Scientist: The target is a DUF3883 domain-containing protein from Priestia megaterium, with this sequence: MGFNGEILVLNCEKQDLINHGRPDLAEQVVHTSVIEGDGAGFNTLSFTPHGEPKFIEVKTTTGGKGTPFTMTLNEVAFSEIHANHYYLYRLYNYNRIMNSGELYILEGDISRERELLATQFRVY

The starting design is this minibinder: MEKIEFKPLKSNKDRLEAVKELIKRYKDGDIDLVILMAYFIAFFPIKNPTKVVKEIIEHARKHLLKGKDEKLAKKYISLLEKYKDELEKEVKAN

Folding the sequences together gives this model.
């Protein structure tokens, strides 16, 4: 489910770049979930038509717009450090059969955009 | 970190200006290594952008996005300086 939602966003990002006359940038878009050793805080590197990096984290749910989602510490930290280039794409009402869904986007530092509740701790 | 608006890279002269600006913004501290490496992917038609992104991810994991990686920075600054030198030769030849 999450992987297919990421592929949907990946293809939309590539097509948007092509539609804006930047097929060269579309060929440089990277889906990081195929890279072993998961998650530095984003799962897609895309670009604006002007070549500005977009670090995208796609969070997919079959639930409605208000369905909570989790983020790792690295994801939150990445959004804070790279706020001007960070995009959280929330794909909701995702339909696995149609491979379709609805999207909202949070831009920038997620800790500033939403309330965060700590849920897990590693003890040493 | 600041957004950098580059004009369209339609010629080697445009690419040369972009490379110079990118190096400058990094040295001035306006962007970090992660942003530098991502712009490198955007500015140049590299065969394996996934390899560069893998290096970004490894850096980010190791340092919680707060550390420095002088070896990785030197690698990418050297690549950009080499590309700058090649572009300067091509601009002068044309």
């Amino acid at each position: 489910m999450g992987f297919n939602g990421e592929i949907l966003v990946l293809n939309c990002e590539k097509q948007d770049l092509i539609n804006h006359g930047r097929p060269d940038l579309a060929e440089q878009v990277v889906h990081t979930s195929v890279i072993e050793g998961d998650g530095a805080g984003f799962n897609t590197l895309s670009f604006t038509p002007h070549g500005e990096p977009k670090f995208i984290e796609v969070k997919t749910t079959t639930g409605g717009k208000g369905t909570p989602f989790t983020m790792t510490l690295n994801e939150v930290a990445f959004s804070e450090i790279h706020a001007n280039h960070y995009y959280l794409y929330r794909l909701y009402n995702y339909n696995r059969i149609m491979n379709s869904g609805e999207l909202y986007i949070l831009e920038g530092d997620i800790s500033r955009e939403r309330e965060l509740l700590a849920t897990q701790f590693r003890v040493y | 970190m600041e957004k950098i608006e580059f004009k369209p890279l339609k010629s080697n002269k445009d690419r040369l200006e972009a490379v110079k600006e990118l190096i400058k913004r990094y040295k001035d501290g306006d962007i970090d290594l992660v942003i530098l490496m991502a712009y490198f992917i955007a500015f140049f038609p590299i065969k394996n952008p996934t390899k560069v992104v893998k290096e970004i991810i490894e850096h980010a994991r190791k340092h919680l996005l707060k550390g420095k990686d002088e070896k990785l920075a030197k690698k990418y600054i050297s690549l950009l300086e080499k590309y700058k030198d090649e572009l300067e030769k091509e601009v002068k030849a044309n």

All structures and binding effects here are computed, not measured, and could be mistaken.

Is the design with asparagine in place of the binder's Ile41 and serine in place of Arg61 predicted to be the better binder?

Colleague: No, it is predicted to be far worse. In the binder's second helix, Ile41 rests against the target's Gln28 and Phe47. In its third, Arg61 hydrogen-bonds to the target's backbone at Gly37 and Asp38. The smaller, polar replacements keep only glancing contacts, and the pose shifts. Either loss could be responsible. The starting design remains the parent, the best so far.

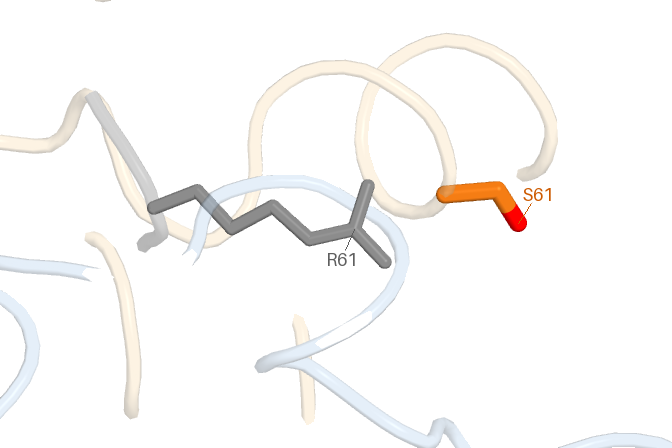
Serine in place of Arg61, with the old binder overlaid on the new pose, the old side chain gray, the new one orange, and no target residue (blue in these close-ups) near enough to be drawn. Each close-up shows one of several predicted models, with close polar atoms joined by dashes; the text goes by what most predictions agree on, which may be fewer bonds.

Scientist: Would valine in place of Ala38 and leucine in place of Ala42 make it bind worse?

Colleague: Yes, much worse by prediction, with no reliable pose. Both alanines are in the second helix, Ala38 against the target's Leu45, Pro53 and Phe55, and Ala42 against its Phe47 and Gly51. The helix probably lies too close to these strands for larger side chains at one or both positions.

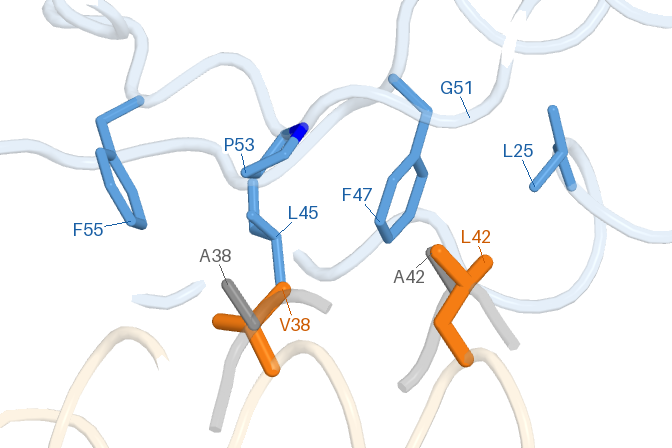
Valine in place of Ala38 and leucine in place of Ala42, with target Leu45, Phe47, Gly51, Pro53 and Phe55.

Scientist: What do valine in place of Ala42 and tyrosine in place of Pro49 do to affinity?

Colleague: They lower predicted affinity sharply, and no dependable pose emerges. Ala42 is enlarged again, which fits a shortage of room. But Pro49, a loop residue lying against the target's Gln28 and Val30, also gives way to a bulky ring, so the cause stays open.

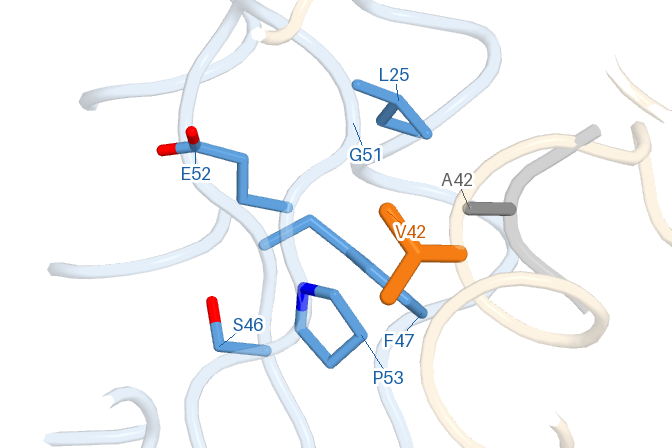
Valine in place of Ala42, overlaid on the parent's pose, near target Phe47, Gly51 and Pro53.

Scientist: What's the likely effect of methionine in place of Tyr39 and tryptophan in place of Ile41?

Colleague: A loss in binding is predicted. In the second helix, Tyr39 touches the target's Glu52 and Pro53, while methionine keeps only Pro53. Tryptophan gains a hydrogen bond to the target's Gln28 backbone and exchanges Phe47 for Val30. The pose shifts, and the binder's Met1 leaves the target's Ile81, His82 and Asn84. The new contacts apparently don't make up for the old.

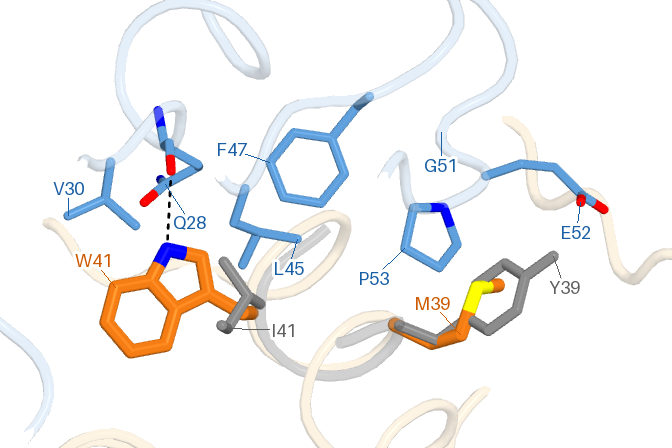
Methionine in place of Tyr39 and tryptophan in place of Ile41, with target Gln28, Val30, Phe47, Glu52 and Pro53.

Scientist: Do alanine in place of Asp32 and arginine in place of Tyr39 bring stronger predicted binding than the parent's?

Colleague: No, predicted binding weakens greatly, leaving no trustworthy pose. Asp32, in a binder loop, hydrogen-bonds to the target's His82, which alanine's side chain cannot do. Arginine also removes the ring lying on the target's Pro53. Either could matter.

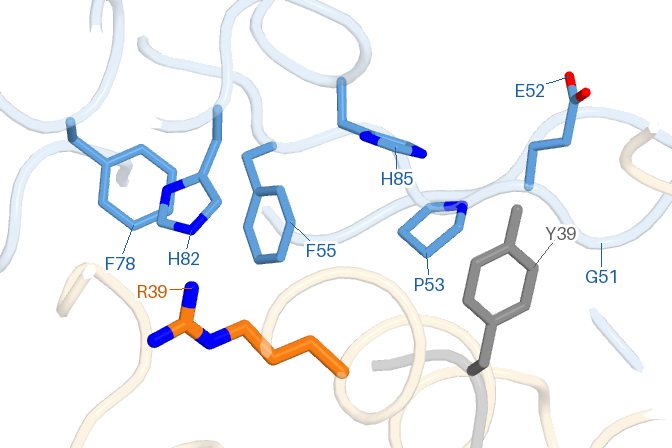
Arginine in place of Tyr39, overlaid on the parent's pose, near target Glu52, Pro53 and His85.

Scientist: Is leucine in place of the binder's Ile35 predicted to give a better binder?

Colleague: Yes, it is predicted better. In the second helix, isoleucine contacts the target's Phe55, His82 and His85. Leucine keeps Phe55 and His85, and the binder's Tyr39 gains a hydrogen bond to the target's Glu52, though Arg61 loses some contacts. Leucine is similarly hydrophobic but branches farther from the backbone, which may suit both the helix and this aromatic patch. This design becomes the parent.

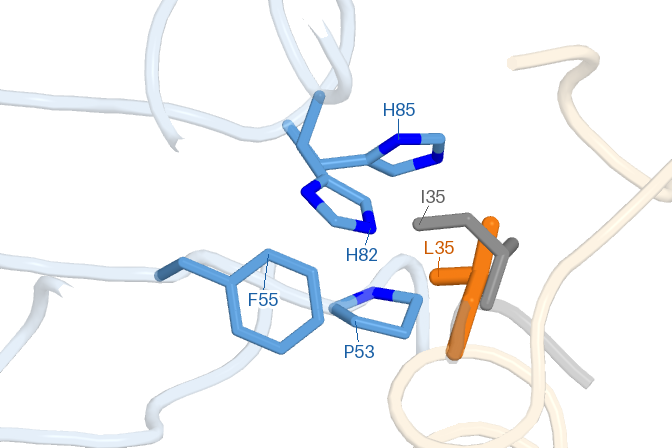
Leucine in place of Ile35, with target Pro53, Phe55, His82 and His85.

Scientist: Is it going to bind worse with alanine in place of Leu35 and leucine in place of Ala38?

Colleague: Yes, far worse in the prediction, with no settled pose. Both positions face the target's Phe55. Shrinking one probably leaves a gap, while enlarging the other may push the helix off the target's Leu45 and Pro53. Bulk doesn't seem transferable between them.

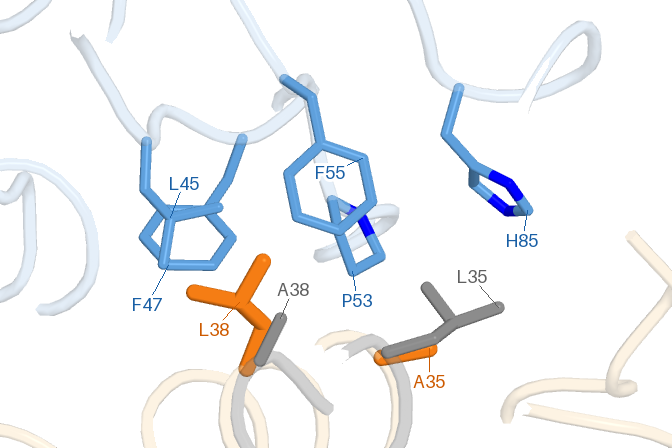
Alanine in place of Leu35 and leucine in place of Ala38, overlaid on the parent's pose, near target Leu45, Pro53, Phe55 and His85.

Scientist: How does affinity respond to histidine in place of Lys3 and tryptophan in place of Leu35?

Colleague: Predicted affinity falls steeply, and the pose becomes uncertain. Lys3, in the binder's opening loop, lies along the target's Glu52, Asn84 and His85, where histidine offers less reach and little charge. Tryptophan may also be too large for leucine's place against the target's Phe55 and His85.

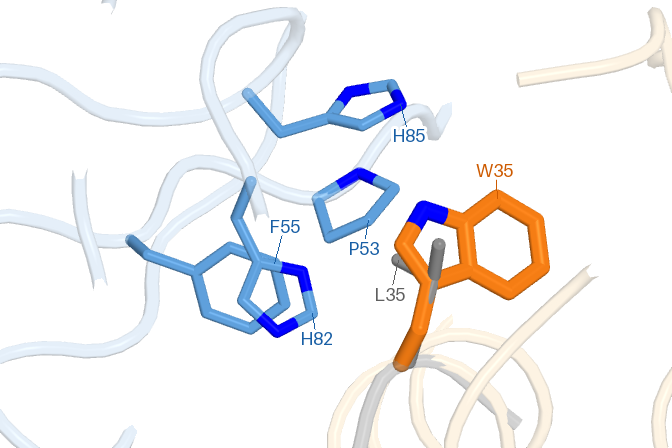
Tryptophan in place of Leu35, with target Pro53, Phe55, His82 and His85.

Scientist: What should we expect from histidine in place of Asp32?

Colleague: A large loss in binding is expected, with no convincing pose. This substitution comes alone, so position 32 clearly matters to the prediction. A compact carboxylate seems to pair with the target's His82 in a way that neither a histidine ring nor the earlier alanine reproduces.

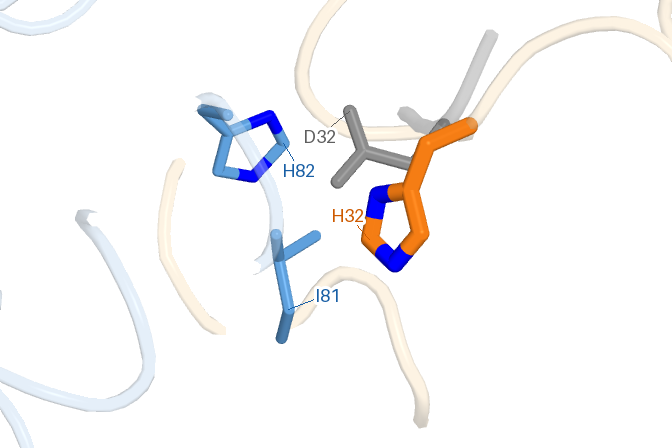
Histidine in place of Asp32, with target Ile81 and His82.

Scientist: Does binding strengthen with arginine in place of both Lys3 and Tyr39?

Colleague: No, modelled binding is much weaker. Arg39 stays on the target's Pro53 and turns tyrosine's hydrogen bond with Glu52 into a salt bridge. However, Arg3 only grazes that glutamate and gives up the target's Asn84 and His85, and the binder's Met1 loses its hold too. A new salt bridge doesn't guarantee a better interface.

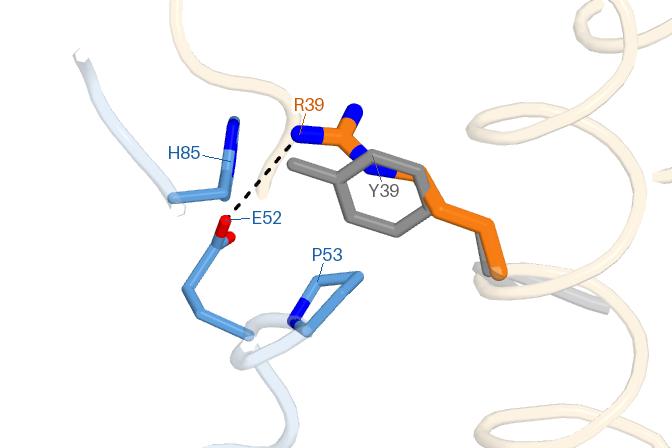
Arginine in place of Tyr39, with target Glu52, Pro53 and His85.

Scientist: Are lysine in place of Glu5 and glycine in place of the binder's Pro45 predicted to improve it?

Colleague: Yes, the prediction is better. Both are loop positions with little direct contact: Lys5 just brushes the target's Glu52, and Gly45, like the proline, brushes its Gln28. Elsewhere, Lys3 gains a salt bridge to the target's Glu52 and Arg61 gains hydrogen bonds to its Gln28, while Met1 and Tyr39 lose some contacts. Removing a negative charge near Glu52 may help, as may a more flexible loop, but neither is isolated. This design is the new parent.

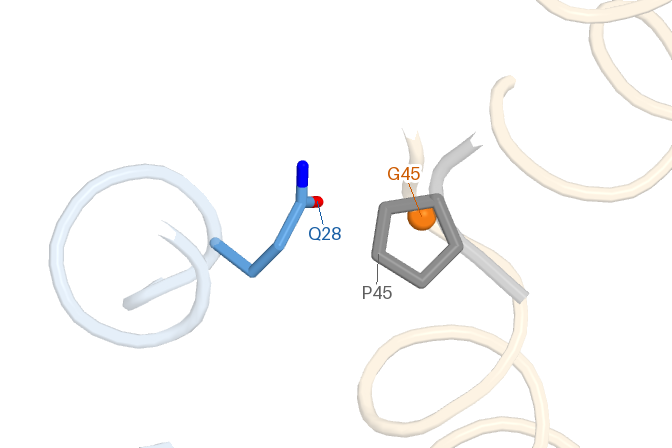
Glycine in place of Pro45, beside target Gln28.

Scientist: Will glutamate in place of both Tyr39 and Leu65 make it bind worse?

Colleague: Yes, it is predicted far worse and has no reliable pose. Tyr39 now touches the target's Pro53 and hydrogen-bonds to its His85. Leu65, in a loop after the third helix, nestles among the target's Thr32, Ile35, Gly37, Ala40 and Phe42. One glutamate would bring like charge near the target's Glu52, and the other would put charge on a largely nonpolar patch. Both are plausible penalties.

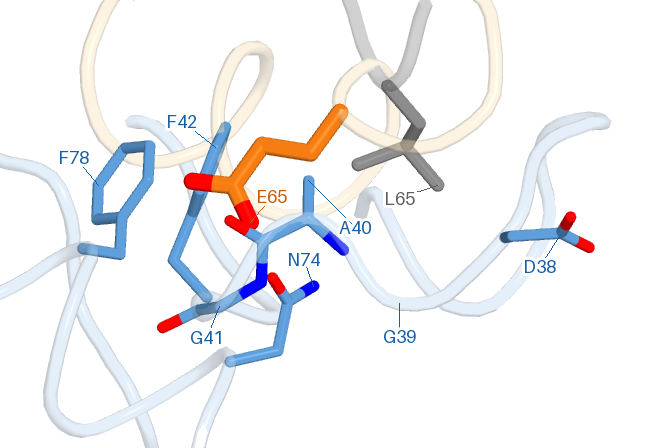
Glutamate in place of Leu65, overlaid on the parent's pose, near target Asp38, Ala40, Phe42 and Phe78.

Scientist: What happens to affinity with alanine in place of Ile41 and arginine in place of Phe43?

Colleague: Computed affinity drops. Alanine still touches the target's Gln28, but arginine loses the contact that Phe43, also in the second helix, makes with the target's Gly51. The pose shifts and Lys3 loses its salt bridge. Less hydrophobic surface may seat the helix less well.

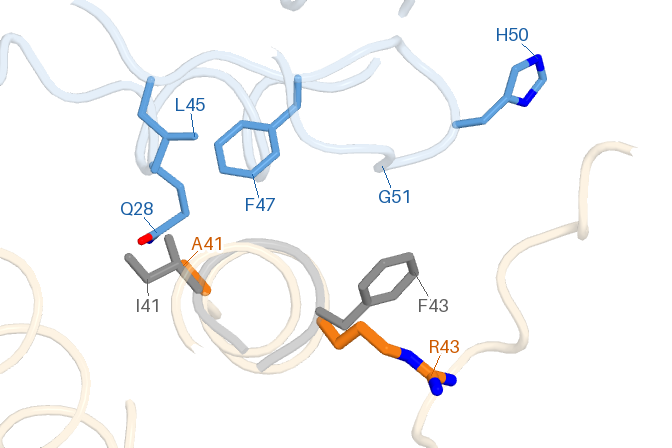
Alanine in place of Ile41 and arginine in place of Phe43, with target Gln28, Phe47 and Gly51.

Scientist: What's the likely result of glutamate in place of Ile57?

Colleague: The predicted result is weaker binding. Ile57, in the third helix, only skims the target's Gln28, and glutamate makes no lasting contact, so direct contacts explain little. The effect may be indirect: the binder's Arg61 and Leu64 both leave the target's Val30, and Arg61 loses its bond to the Gln28 backbone.

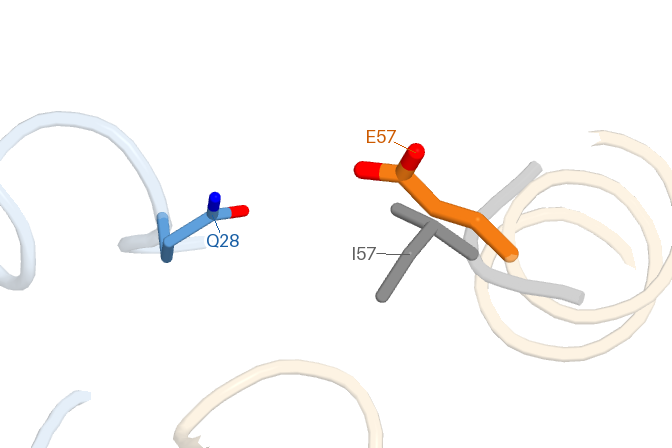
Glutamate in place of Ile57, near target Gln28.

Scientist: Are asparagine in place of Arg61 and glutamine in place of Lys62 predicted to yield stronger binding?

Colleague: No, binding is expected to weaken greatly. Arg61 hydrogen-bonds to the side chain and backbone of the target's Gln28 and lies against its Val30. Asparagine keeps only faint contacts, as serine did, suggesting that reach matters. Position 62 hardly touches the target either way, but losing its charge near the target's Glu36 could contribute.

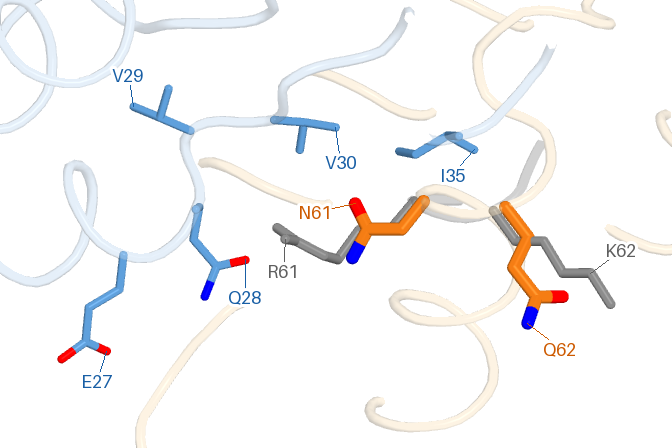
Asparagine in place of Arg61 and glutamine in place of Lys62, with target Gln28, Val30 and Ile35.

Scientist: Is lysine in place of Leu35 predicted to make the better binder?

Colleague: No, it is predicted far worse, without a credible pose. Leucine sits against the target's Pro53, Phe55 and His85, where burying a charge is probably costly. Together with the alanine and tryptophan designs, this points to a medium-sized hydrophobic side chain.

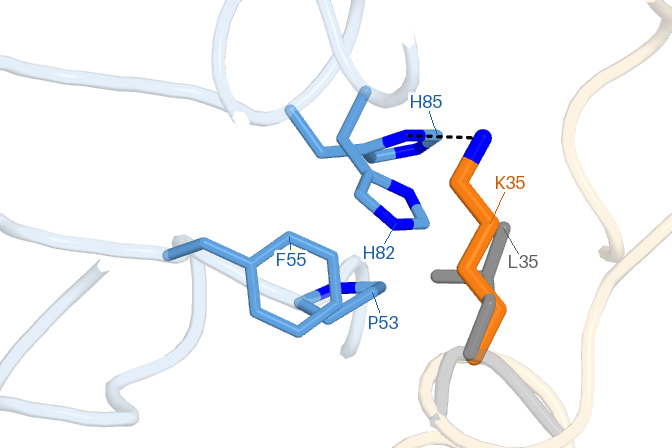
Lysine in place of Leu35, with target Pro53, Phe55, His82 and His85.

Scientist: Is the design with proline in place of Lys3 going to bind worse?

Colleague: Yes, the prediction is worse. Proline still touches the target's Glu52 but cannot form the salt bridge, and it loses the target's Asn84 and His85. Since the arginine design also fares badly, lysine's particular shape may matter along with its charge.

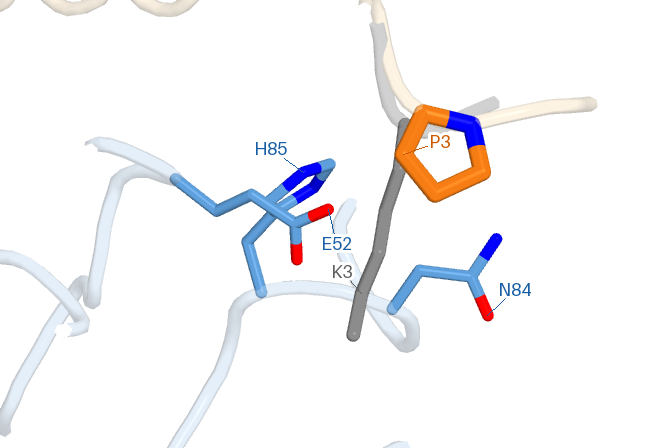
Proline in place of Lys3, with target Glu52, Asn84 and His85.

Scientist: Which design is best overall?

Colleague: The one with leucine in place of Ile35, lysine in place of Glu5 and glycine in place of Pro45. It is predicted to bind far better than the starting design, with a confidently modelled interface. Its sequence is: MEKIKFKPLKSNKDRLEAVKELIKRYKDGDIDLVLLMAYFIAFFGIKNPTKVVKEIIEHARKHLLKGKDEKLAKKYISLLEKYKDELEKEVKAN

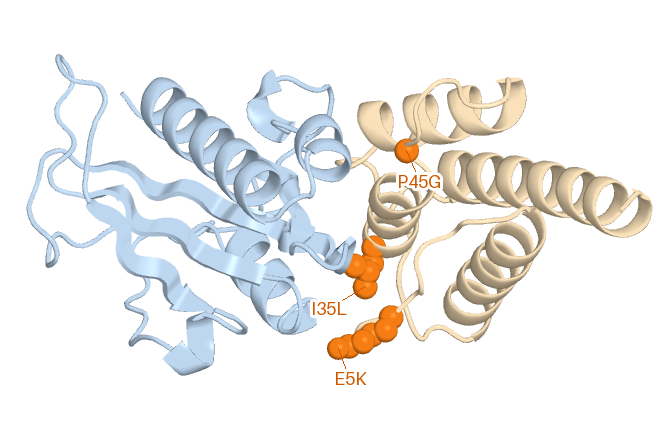
The final complex, with the target pale blue, the binder pale orange and the side chains that differ from the start as orange spheres.

Scientist: So what does this target want from a binder?

Colleague: The predictions favor a helix lying close against the target's Leu45, Phe47, Pro53 and Phe55. On the binder, that means valine at 34, leucine at 35, alanines at 38 and 42, and tyrosine at 39, flanked by hydrophobic Ile41 and Phe43. The binder's Leu64 and Leu65 cover a second patch around the target's Val30, Ile35 and Phe42, and Ile57 seems to support that region.

Around these, they favor the binder's Asp32 for the target's His82, Lys3 for its Glu52, and a long Arg61 reaching its Gln28. Lys5 and Gly45 are favored as a pair.

They disfavor lysine at binder position 35, histidine at 32, glutamate at 57 and proline at 3, each seen alone. Less certainly, because these come paired with other substitutions, they advise against enlarging either alanine, greatly resizing Leu35, replacing Tyr39, shortening Arg61 or putting charge at 65.